# Substitutions in a minibinder against a DUF3221 protein

A leucine on an exposed strand was the most distinctive residue of this site, offering a hydrophobic foothold beside a run of threonines. The target was a DUF3221 domain-containing protein from Bacillaceae, possibly a single domain of it, and the binder was a 68-residue minibinder.

Target sequence: MVVLLIAGCSSSEKIDSKALEKIEVKKTTDETVQDDFIFRLVSKKDHYKKGEEVILYGEIVYKGDKEEVNINHASSAIFFNIREETRGYEIGYAVKDIGLTTTLHRLGSPYRKQYTKNVVNNPEAEAKDYEELMEDFLNNDGFPPGYYKVKGHTDFSLSSEGELEQKKFNMEAAIDFKVVE

Starting design: QRRRSADDWPFTVQFVFVDYPDPKDPGKLVRYRRPVHHDDGATDDERDAKIERVLRQLRRSLERKRRQ

A model of the two together, with the target as the first chain:
Amino acid sequence: MVVLLIAGCSSSEKIDSKALEKIEVKKTTDETVQDDFIFRLVSKKDHYKKGEEVILYGEIVYKGDKEEVNINHASSAIFFNIREETRGYEIGYAVKDIGLTTTLHRLGSPYRKQYTKNVVNNPEAEAKDYEELMEDFLNNDGFPPGYYKVKGHTDFSLSSEGELEQKKFNMEAAIDFKVVE
Amino acid sequence: QRRRSADDWPFTVQFVFVDYPDPKDPGKLVRYRRPVHHDDGATDDERDAKIERVLRQLRRSLERKRRQ
Repeated sequence: MVVLLIAGCSSSEKIDSKALEKIEVKKTTDETVQDDFIFRLVSKKDHYKKGEEVILYGEIVYKGDKEEVNINHASSAIFFNIREETRGYEIGYAVKDIGLTTTLHRLGSPYRKQYTKNVVNNPEAEAKDYEELMEDFLNNDGFPPGYYKVKGHTDFSLSSEGELEQKKFNMEAAIDFKVVE
Repeated sequence: QRRRSADDWPFTVQFVFVDYPDPKDPGKLVRYRRPVHHDDGATDDERDAKIERVLRQLRRSLERKRRQ
């Protein structure tokens, strides 16, 4: 039995493009439902070429009985945490801590957020090498060749009339994609 | 070139809010809101800028009220 050996310790190694091509992407779309909300996470393609823009987005749809609801969230109600699986790099996602309330109509247009390259200082990634990697990542189009898993989640609360205490929605979904030469 | 939202953000009514000490009970927070009206076809950058502008206006208003 082989135990996971080199996760997190392997860095800077070139990826074997033939091994990468054999990896099958499992999901370009994933959905979860909690109460009156649907969270959908989407990658436009299952694979991208080096330099090609990677298009990822999340959507929150309200499907309850009331005609509309208000949700409270930071600058984004949707977070994207991405891990490159062949090298073990984590790509965090930054969201500004401001207060927004968004009105969603029943089965209407979703709250939608498209992924843009955002990096926050990840405590696990405070090393200078990681910071340099993230700077290079942010200065170039697309993603480096590799196999990526995206863990998206929501972080919003449901507003009630006159109340500050609110039900919280931390809905999760996961998809993957790869980037080839 | 800055990314235009390829799928325009569906027009959804938004409010900026700030939780600010209640003048009558400073240990308690009150949520103050101010509407943000986004123009049709606004880019993500334009929406963010308007949000930031409205947020600053709200904060200044609350601070001025506290001093009075």

All structures and effects on binding were predicted, not measured, and they could be mistaken.

That leucine, target L100, lay against binder F17 and I51. The binder's first strand ran alongside the target's, with F15 and F17 making backbone hydrogen bonds to target T101 and G99. From the preceding loop, binder W9 touched target Y111, and P10 touched target S109 and P110. On the binder's helix, E52 formed a salt bridge with target K96, and L55 rested on target I98. Each variant was built on the baseline, the best design up to that point, and compared with it.

## F15H

Binder F15, in the first strand, met target T101 through a backbone hydrogen bond. With histidine there, predicted affinity was higher, and F15H entered the baseline.

The hydrogen bond was unchanged, so the contacts did not explain the gain. A smaller, more polar side chain may simply have suited this threonine-rich surface.

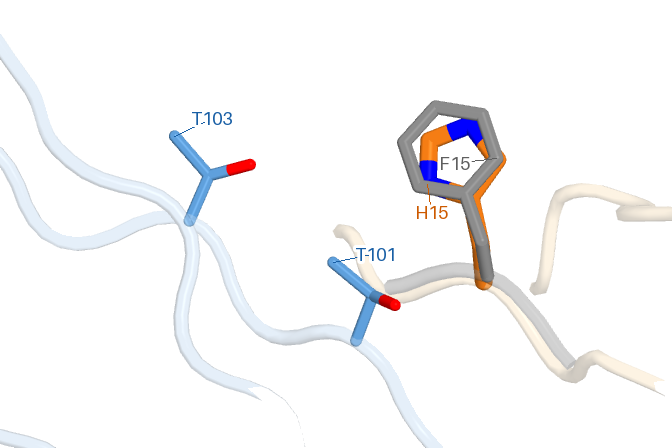
F15H near target T101 and T103, with the old side chain in gray, the new one in orange and the target's residues in blue. Throughout, dashed lines are the polar contacts of just the one model drawn; the text goes by what most predictions agree on, which may be fewer bonds.

## V13P

Binder V13, in the loop just before that strand, only grazed target T103. The proline variant ranked worse and was set aside.

P13 lay against T103 and made a backbone hydrogen bond with it, necessarily through its carbonyl, since proline has no amide hydrogen. The pose also shifted, and the local gain may have come at the price of a poorer fit overall.

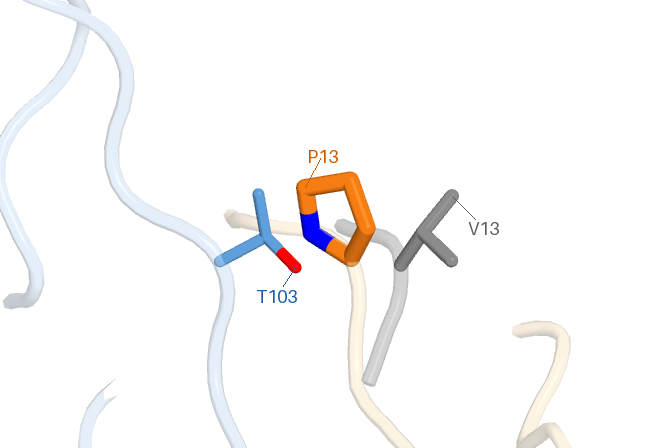
V13P beside target T103.

## V13P+L55A

The same proline came with a shorter side chain on the helix, where binder L55 had rested on target I98. This pair was predicted to boost binding, and both substitutions were carried forward.

P13 again engaged T103, while A55 hardly reached I98. The pose shifted, and the binder's loop gained contacts: W9 and P10 hydrogen-bonded to target S109, and T12 met target L104. The comparison with V13P alone showed that L55A helped when the proline was present, perhaps by leaving room for the binder to settle. L55A was not tested by itself.

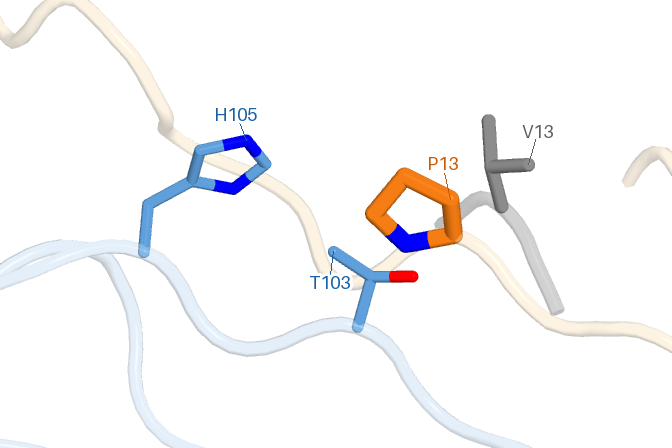
V13P in the V13P+L55A variant, with target T103 and H105.

## P10D+F17W

Binder P10 hydrogen-bonded through its backbone to target S109, while F17 sat against target N72, G99 and L100. The predicted effect of replacing both was negative, and neither substitution was kept.

D10 preserved the bond to S109. W17 kept the strand pairing with G99 and added hydrogen bonds to T101 and the L100 backbone, but lost N72. The larger ring may have fitted less well, or the loop may have missed its rigid proline.

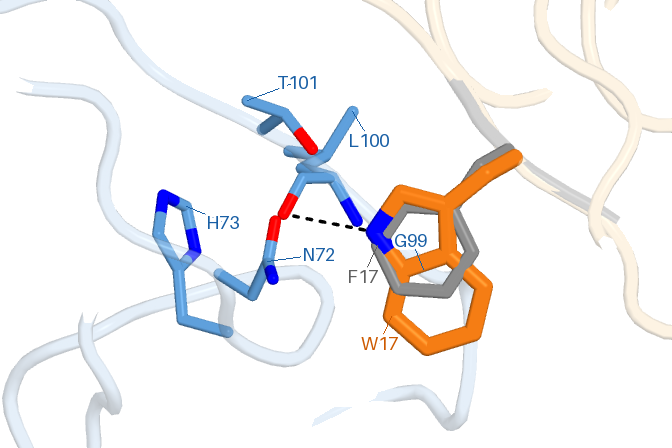
F17W in the P10D+F17W variant, among target N72, H73, G99, L100 and T101.

## F17W+H38F

Here tryptophan at 17 accompanied a substitution at binder H38, a loop residue with no lasting target contact. Predicted binding was much weaker, leaving the baseline as it was.

W17 behaved much as before, and F38 made no lasting contact either. The binder's first loop, however, lost its hydrogen bonds to target S109 and its contact with target L104. Neither substitution was isolated, but the indole's extra hydrogen bonds had not been enough to improve either variant.

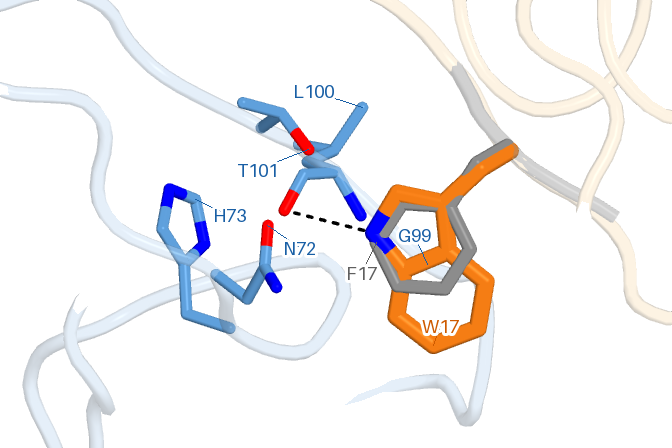
F17W in the F17W+H38F variant, among target N72, H73, G99, L100 and T101.

## R33F

Binder R33 reached from the second strand to hydrogen-bond with target T101. Phenylalanine lowered the predicted affinity and was not retained.

F33 only brushed the threonine. An aromatic ring was probably a poor replacement for a flexible, charged side chain at this polar edge.

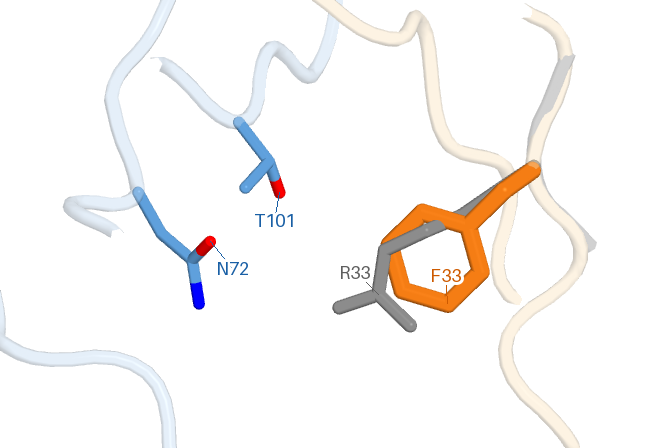
R33F near target N72 and T101.

## P10Y+E52D

Binder P10 held target S109 by a backbone hydrogen bond, and E52 lay along target K96 and I98, forming a salt bridge with the lysine. The double substitution ranked far worse and was dropped.

D52 kept the salt bridge but lost the packing, plausibly because it was a methylene shorter. Y10 touched S109 without the hydrogen bond, the pose shifted, and binder W9 let go of target H105 and its bonds to S109. Either substitution could have been responsible.

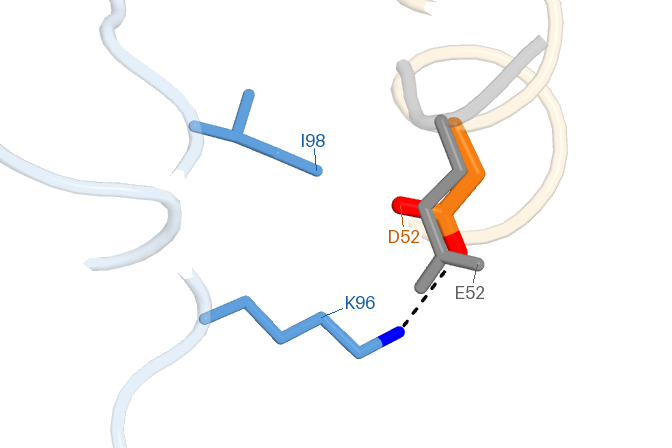
E52D in the P10Y+E52D variant, with target K96 and I98.

## T12P+R33K

Binder T12 lay against target T102 and L104, and R33 hydrogen-bonded to target T101. Together, proline and lysine gave stronger predicted binding, and both joined the baseline.

P12 kept those neighbors and added target S109 and P110. Binder F11 came onto target Y111, while W9 traded its H105 contact and backbone pairing with S109 for packing against target G108 and S109. K33 scarcely touched T101, so that hydrogen bond was evidently dispensable here. A proline that stiffened the loop and filled the space between the target's strand and loop was an appealing explanation, though it was never tested alone.

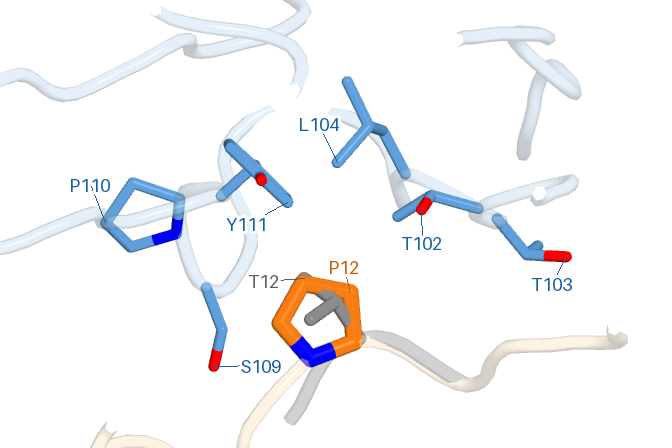
T12P in the T12P+R33K variant, with target T102, L104, S109, P110 and Y111.

## D7W+P13H

In the binder's loop, D7 formed a salt bridge with target R112, and P13 lay against target T103. Replacing both left predicted affinity about the same, so the baseline stood.

W7 met target Y57 and R112, and H13 kept only the backbone bond to T103. Binder W9 and F11 also gained contacts with R112, but binder R47 came close to that like charge. Gains and losses may have cancelled.

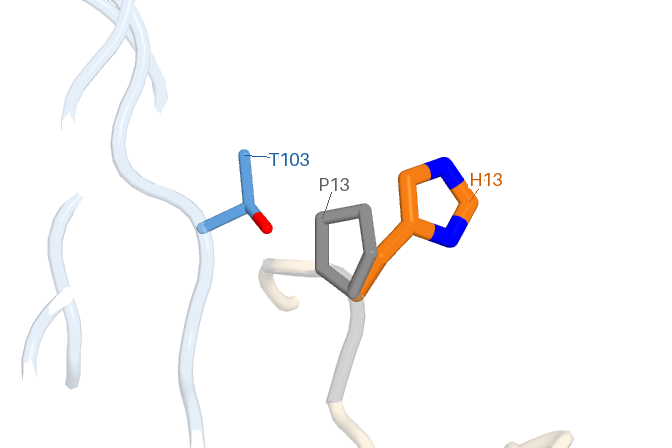
P13H in the D7W+P13H variant, beside target T103.

## F17D+E52R

This variant put an acid in place of binder F17, which covered target L100, and reversed the charge of E52, the partner of target K96. It was predicted to diminish binding greatly and was discarded.

The binder adopted a different pose, with D17 near the like charge of target D97 and R52 making no lasting contact. Losing a hydrophobic anchor and a salt bridge together probably left too little to hold the original arrangement.

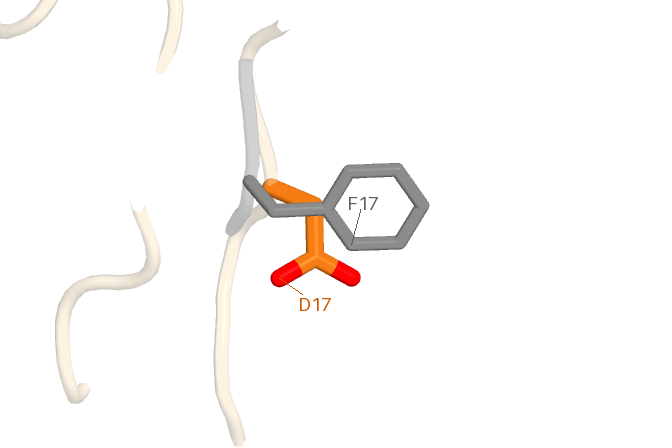
F17D in the F17D+E52R variant, with the old binder laid onto the new pose and no target residue close enough to draw.

## V16T

Binder V16, in the first strand, sat against target L100. With threonine, the design ranked far worse and was not kept.

No placement of the binder could be predicted with confidence. Threonine has nearly the shape of valine but replaces a methyl with a hydroxyl, which suggested that this position needed to stay nonpolar against the leucine.

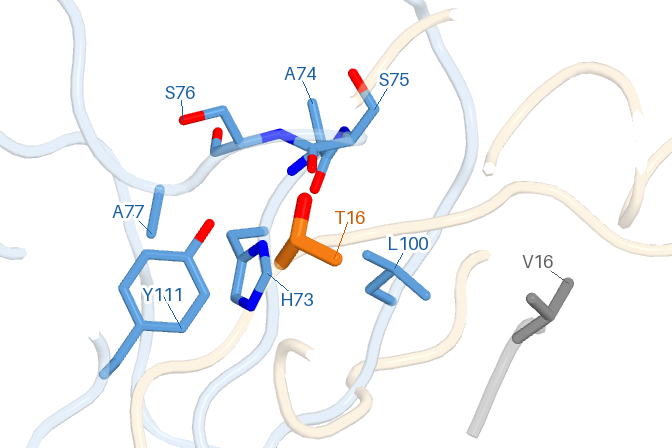
V16T laid onto the earlier design's pose, with target H73, S75, L100 and Y111 among the surrounding residues.

## V16L+F17K

Binder V16 and F17, neighbors that both touched target L100, were replaced together. Predicted affinity was much lower, and the baseline was retained.

The pose shifted, L16 lost steady contact, and K17 formed a salt bridge with target D97. Binder W9, P12 and P13 lost packing as well. The ion pair apparently could not replace the aromatic contact and strand pairing at 17. Whether leucine alone would have been tolerated remained open.

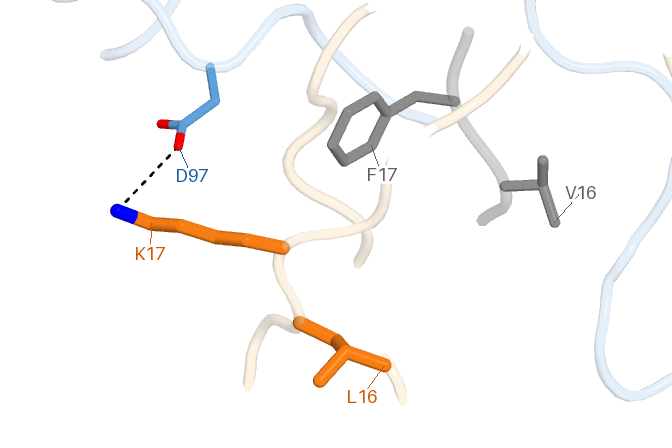
V16L+F17K with target D97, the old binder laid onto the new pose.

## P13K+H15N

Binder P13 and H15 made backbone hydrogen bonds to target T103 and T101, and the proline ring also touched T103. The predicted effect of this pair was neutral, and it was not carried forward.

K13 and N15 preserved both bonds, although the ring contact was gone. These positions seemed to contribute mainly through the backbone.

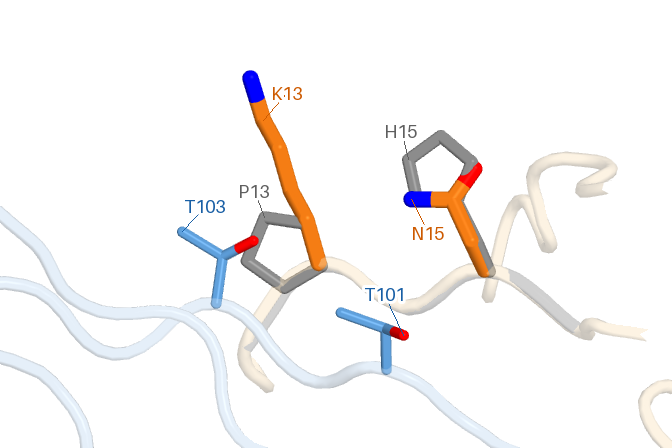
P13K+H15N alongside target T101 and T103.

## A6E+F11E

Glutamates replaced two binder loop residues: A6, which had no lasting target contact, and F11, which lay against target Y111. Predicted binding was far weaker, so both were rejected.

The complex had no reliable predicted arrangement. Exchanging an aromatic contact for a charge at 11 was a plausible cause, but A6E could not be excluded.

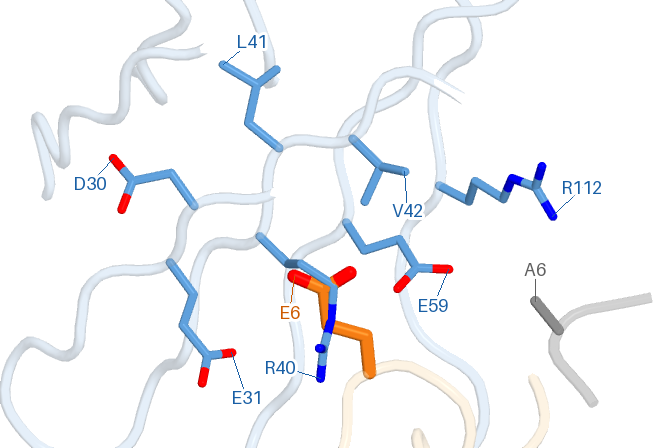
A6E in the A6E+F11E variant, laid onto the earlier design's pose near target D30, E31, R40, E59 and R112.

## D44S+E52I

On the binder's helix, D44 hydrogen-bonded to the backbone of target Q114, and E52 paired with target K96 while touching I98. Removing both acids had a strongly negative predicted effect, and the baseline stayed.

Again the binder could not be placed confidently. Isoleucine could offer packing but no salt bridge, and serine might not have reached Q114, so the helix may have lost both tethers.

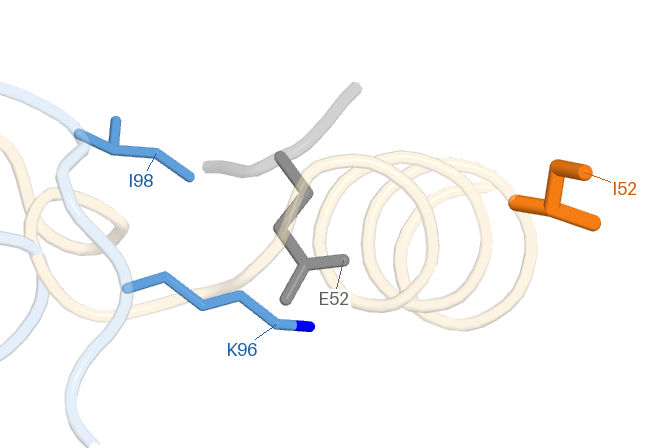
E52I in the D44S+E52I variant, laid onto the earlier design's pose with target K96 and I98.

## P13N

Binder P13, which touched and hydrogen-bonded to target T103, was now changed alone. The asparagine variant ranked about level with the baseline and did not replace it.

N13 kept the backbone bond without the ring's packing, and binder W9 lost target G108. As histidine and lysine had suggested, proline was not essential at 13 in this background.

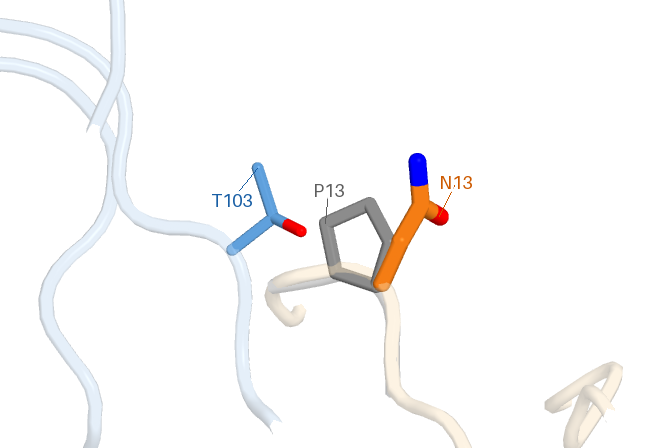
P13N beside target T103.

## F11M+E52D

Binder F11 lay against target Y111, and E52 against target K96 and I98. Although both substitutions were fairly conservative, predicted affinity came out far lower, and they were dropped.

The binder took a different pose, in which M11 just grazed target E172 and D52 sat near the like charge of target D129. Aspartate at 52 had now appeared in two much poorer variants, hinting that length mattered, though each had a second substitution.

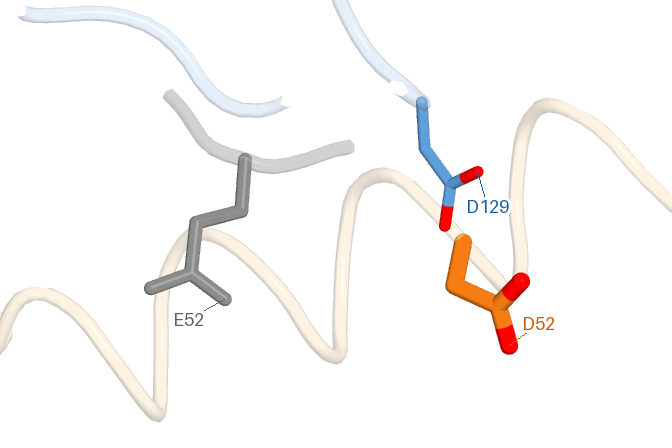
E52D in the F11M+E52D variant, with target D129 and the old binder laid onto the new pose.

## P12T+H15F

Two binder positions reverted to their starting residues: P12, nestled among target T102, L104, S109 and P110, and H15, paired with target T101. The variant ranked far worse and was not adopted.

In a different pose, T12 made no lasting contact and F15 lay against target F79, H153 and D155. The exposed phenylalanine may have favored a competing patch while the loop lost rigidity, but the two effects could not be separated.

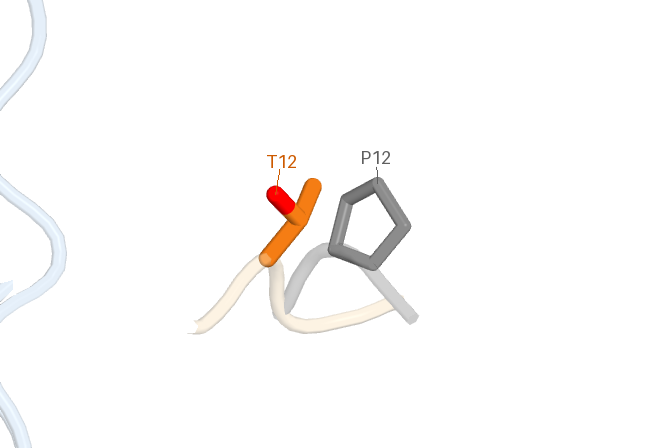
P12T in the P12T+H15F variant, with the old binder laid onto the new pose and no target residue close enough to draw.

## The final design

The best design overall came from the T12P+R33K variant and carried T12P+V13P+F15H+R33K+L55A. It ranked far better than the start, and its interface was predicted with confidence.

Final design: QRRRSADDWPFPPQHVFVDYPDPKDPGKLVRYKRPVHHDDGATDDERDAKIERVARQLRRSLERKRRQ

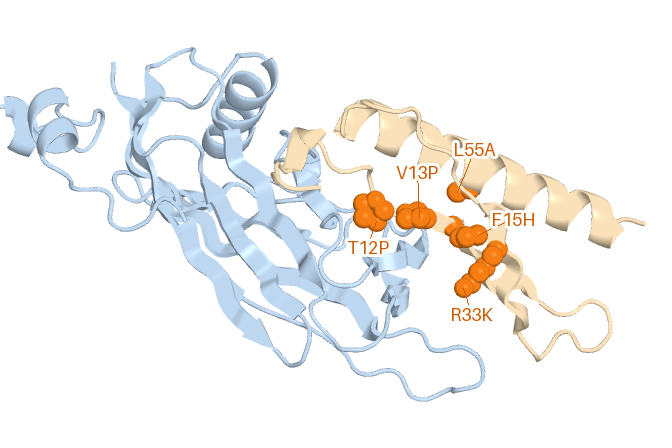
The whole final complex, with the target in pale blue, the binder in pale orange and the side chains that differ from the start as orange spheres.

## What this target wants from a binder

The predictions favored a binder that paired its backbone at 13, 15 and 17 with target T103, T101 and G99, and covered target L100 with V16, F17 and I51. Position 16 needed a nonpolar side chain, and no variant replacing the phenylalanine at 17 matched the baseline. Histidine beat phenylalanine at 15, while 13 accepted several polar residues in the final background.

In the loop, the favored design had proline at 12, between target L104 and P110, and phenylalanine at 11 against target Y111. On the helix, it had acids at 44 and 48 facing target Q114 and K113, a full-length glutamate at 52 for target K96 and I98, and a small residue at 55 alongside P13.

The predictions argued against polar or charged groups over target L100, phenylalanine at 33, and shortening or removing the acid at 52, although much of that evidence came from paired substitutions. New hydrogen bonds or salt bridges did not by themselves make for stronger predicted binding.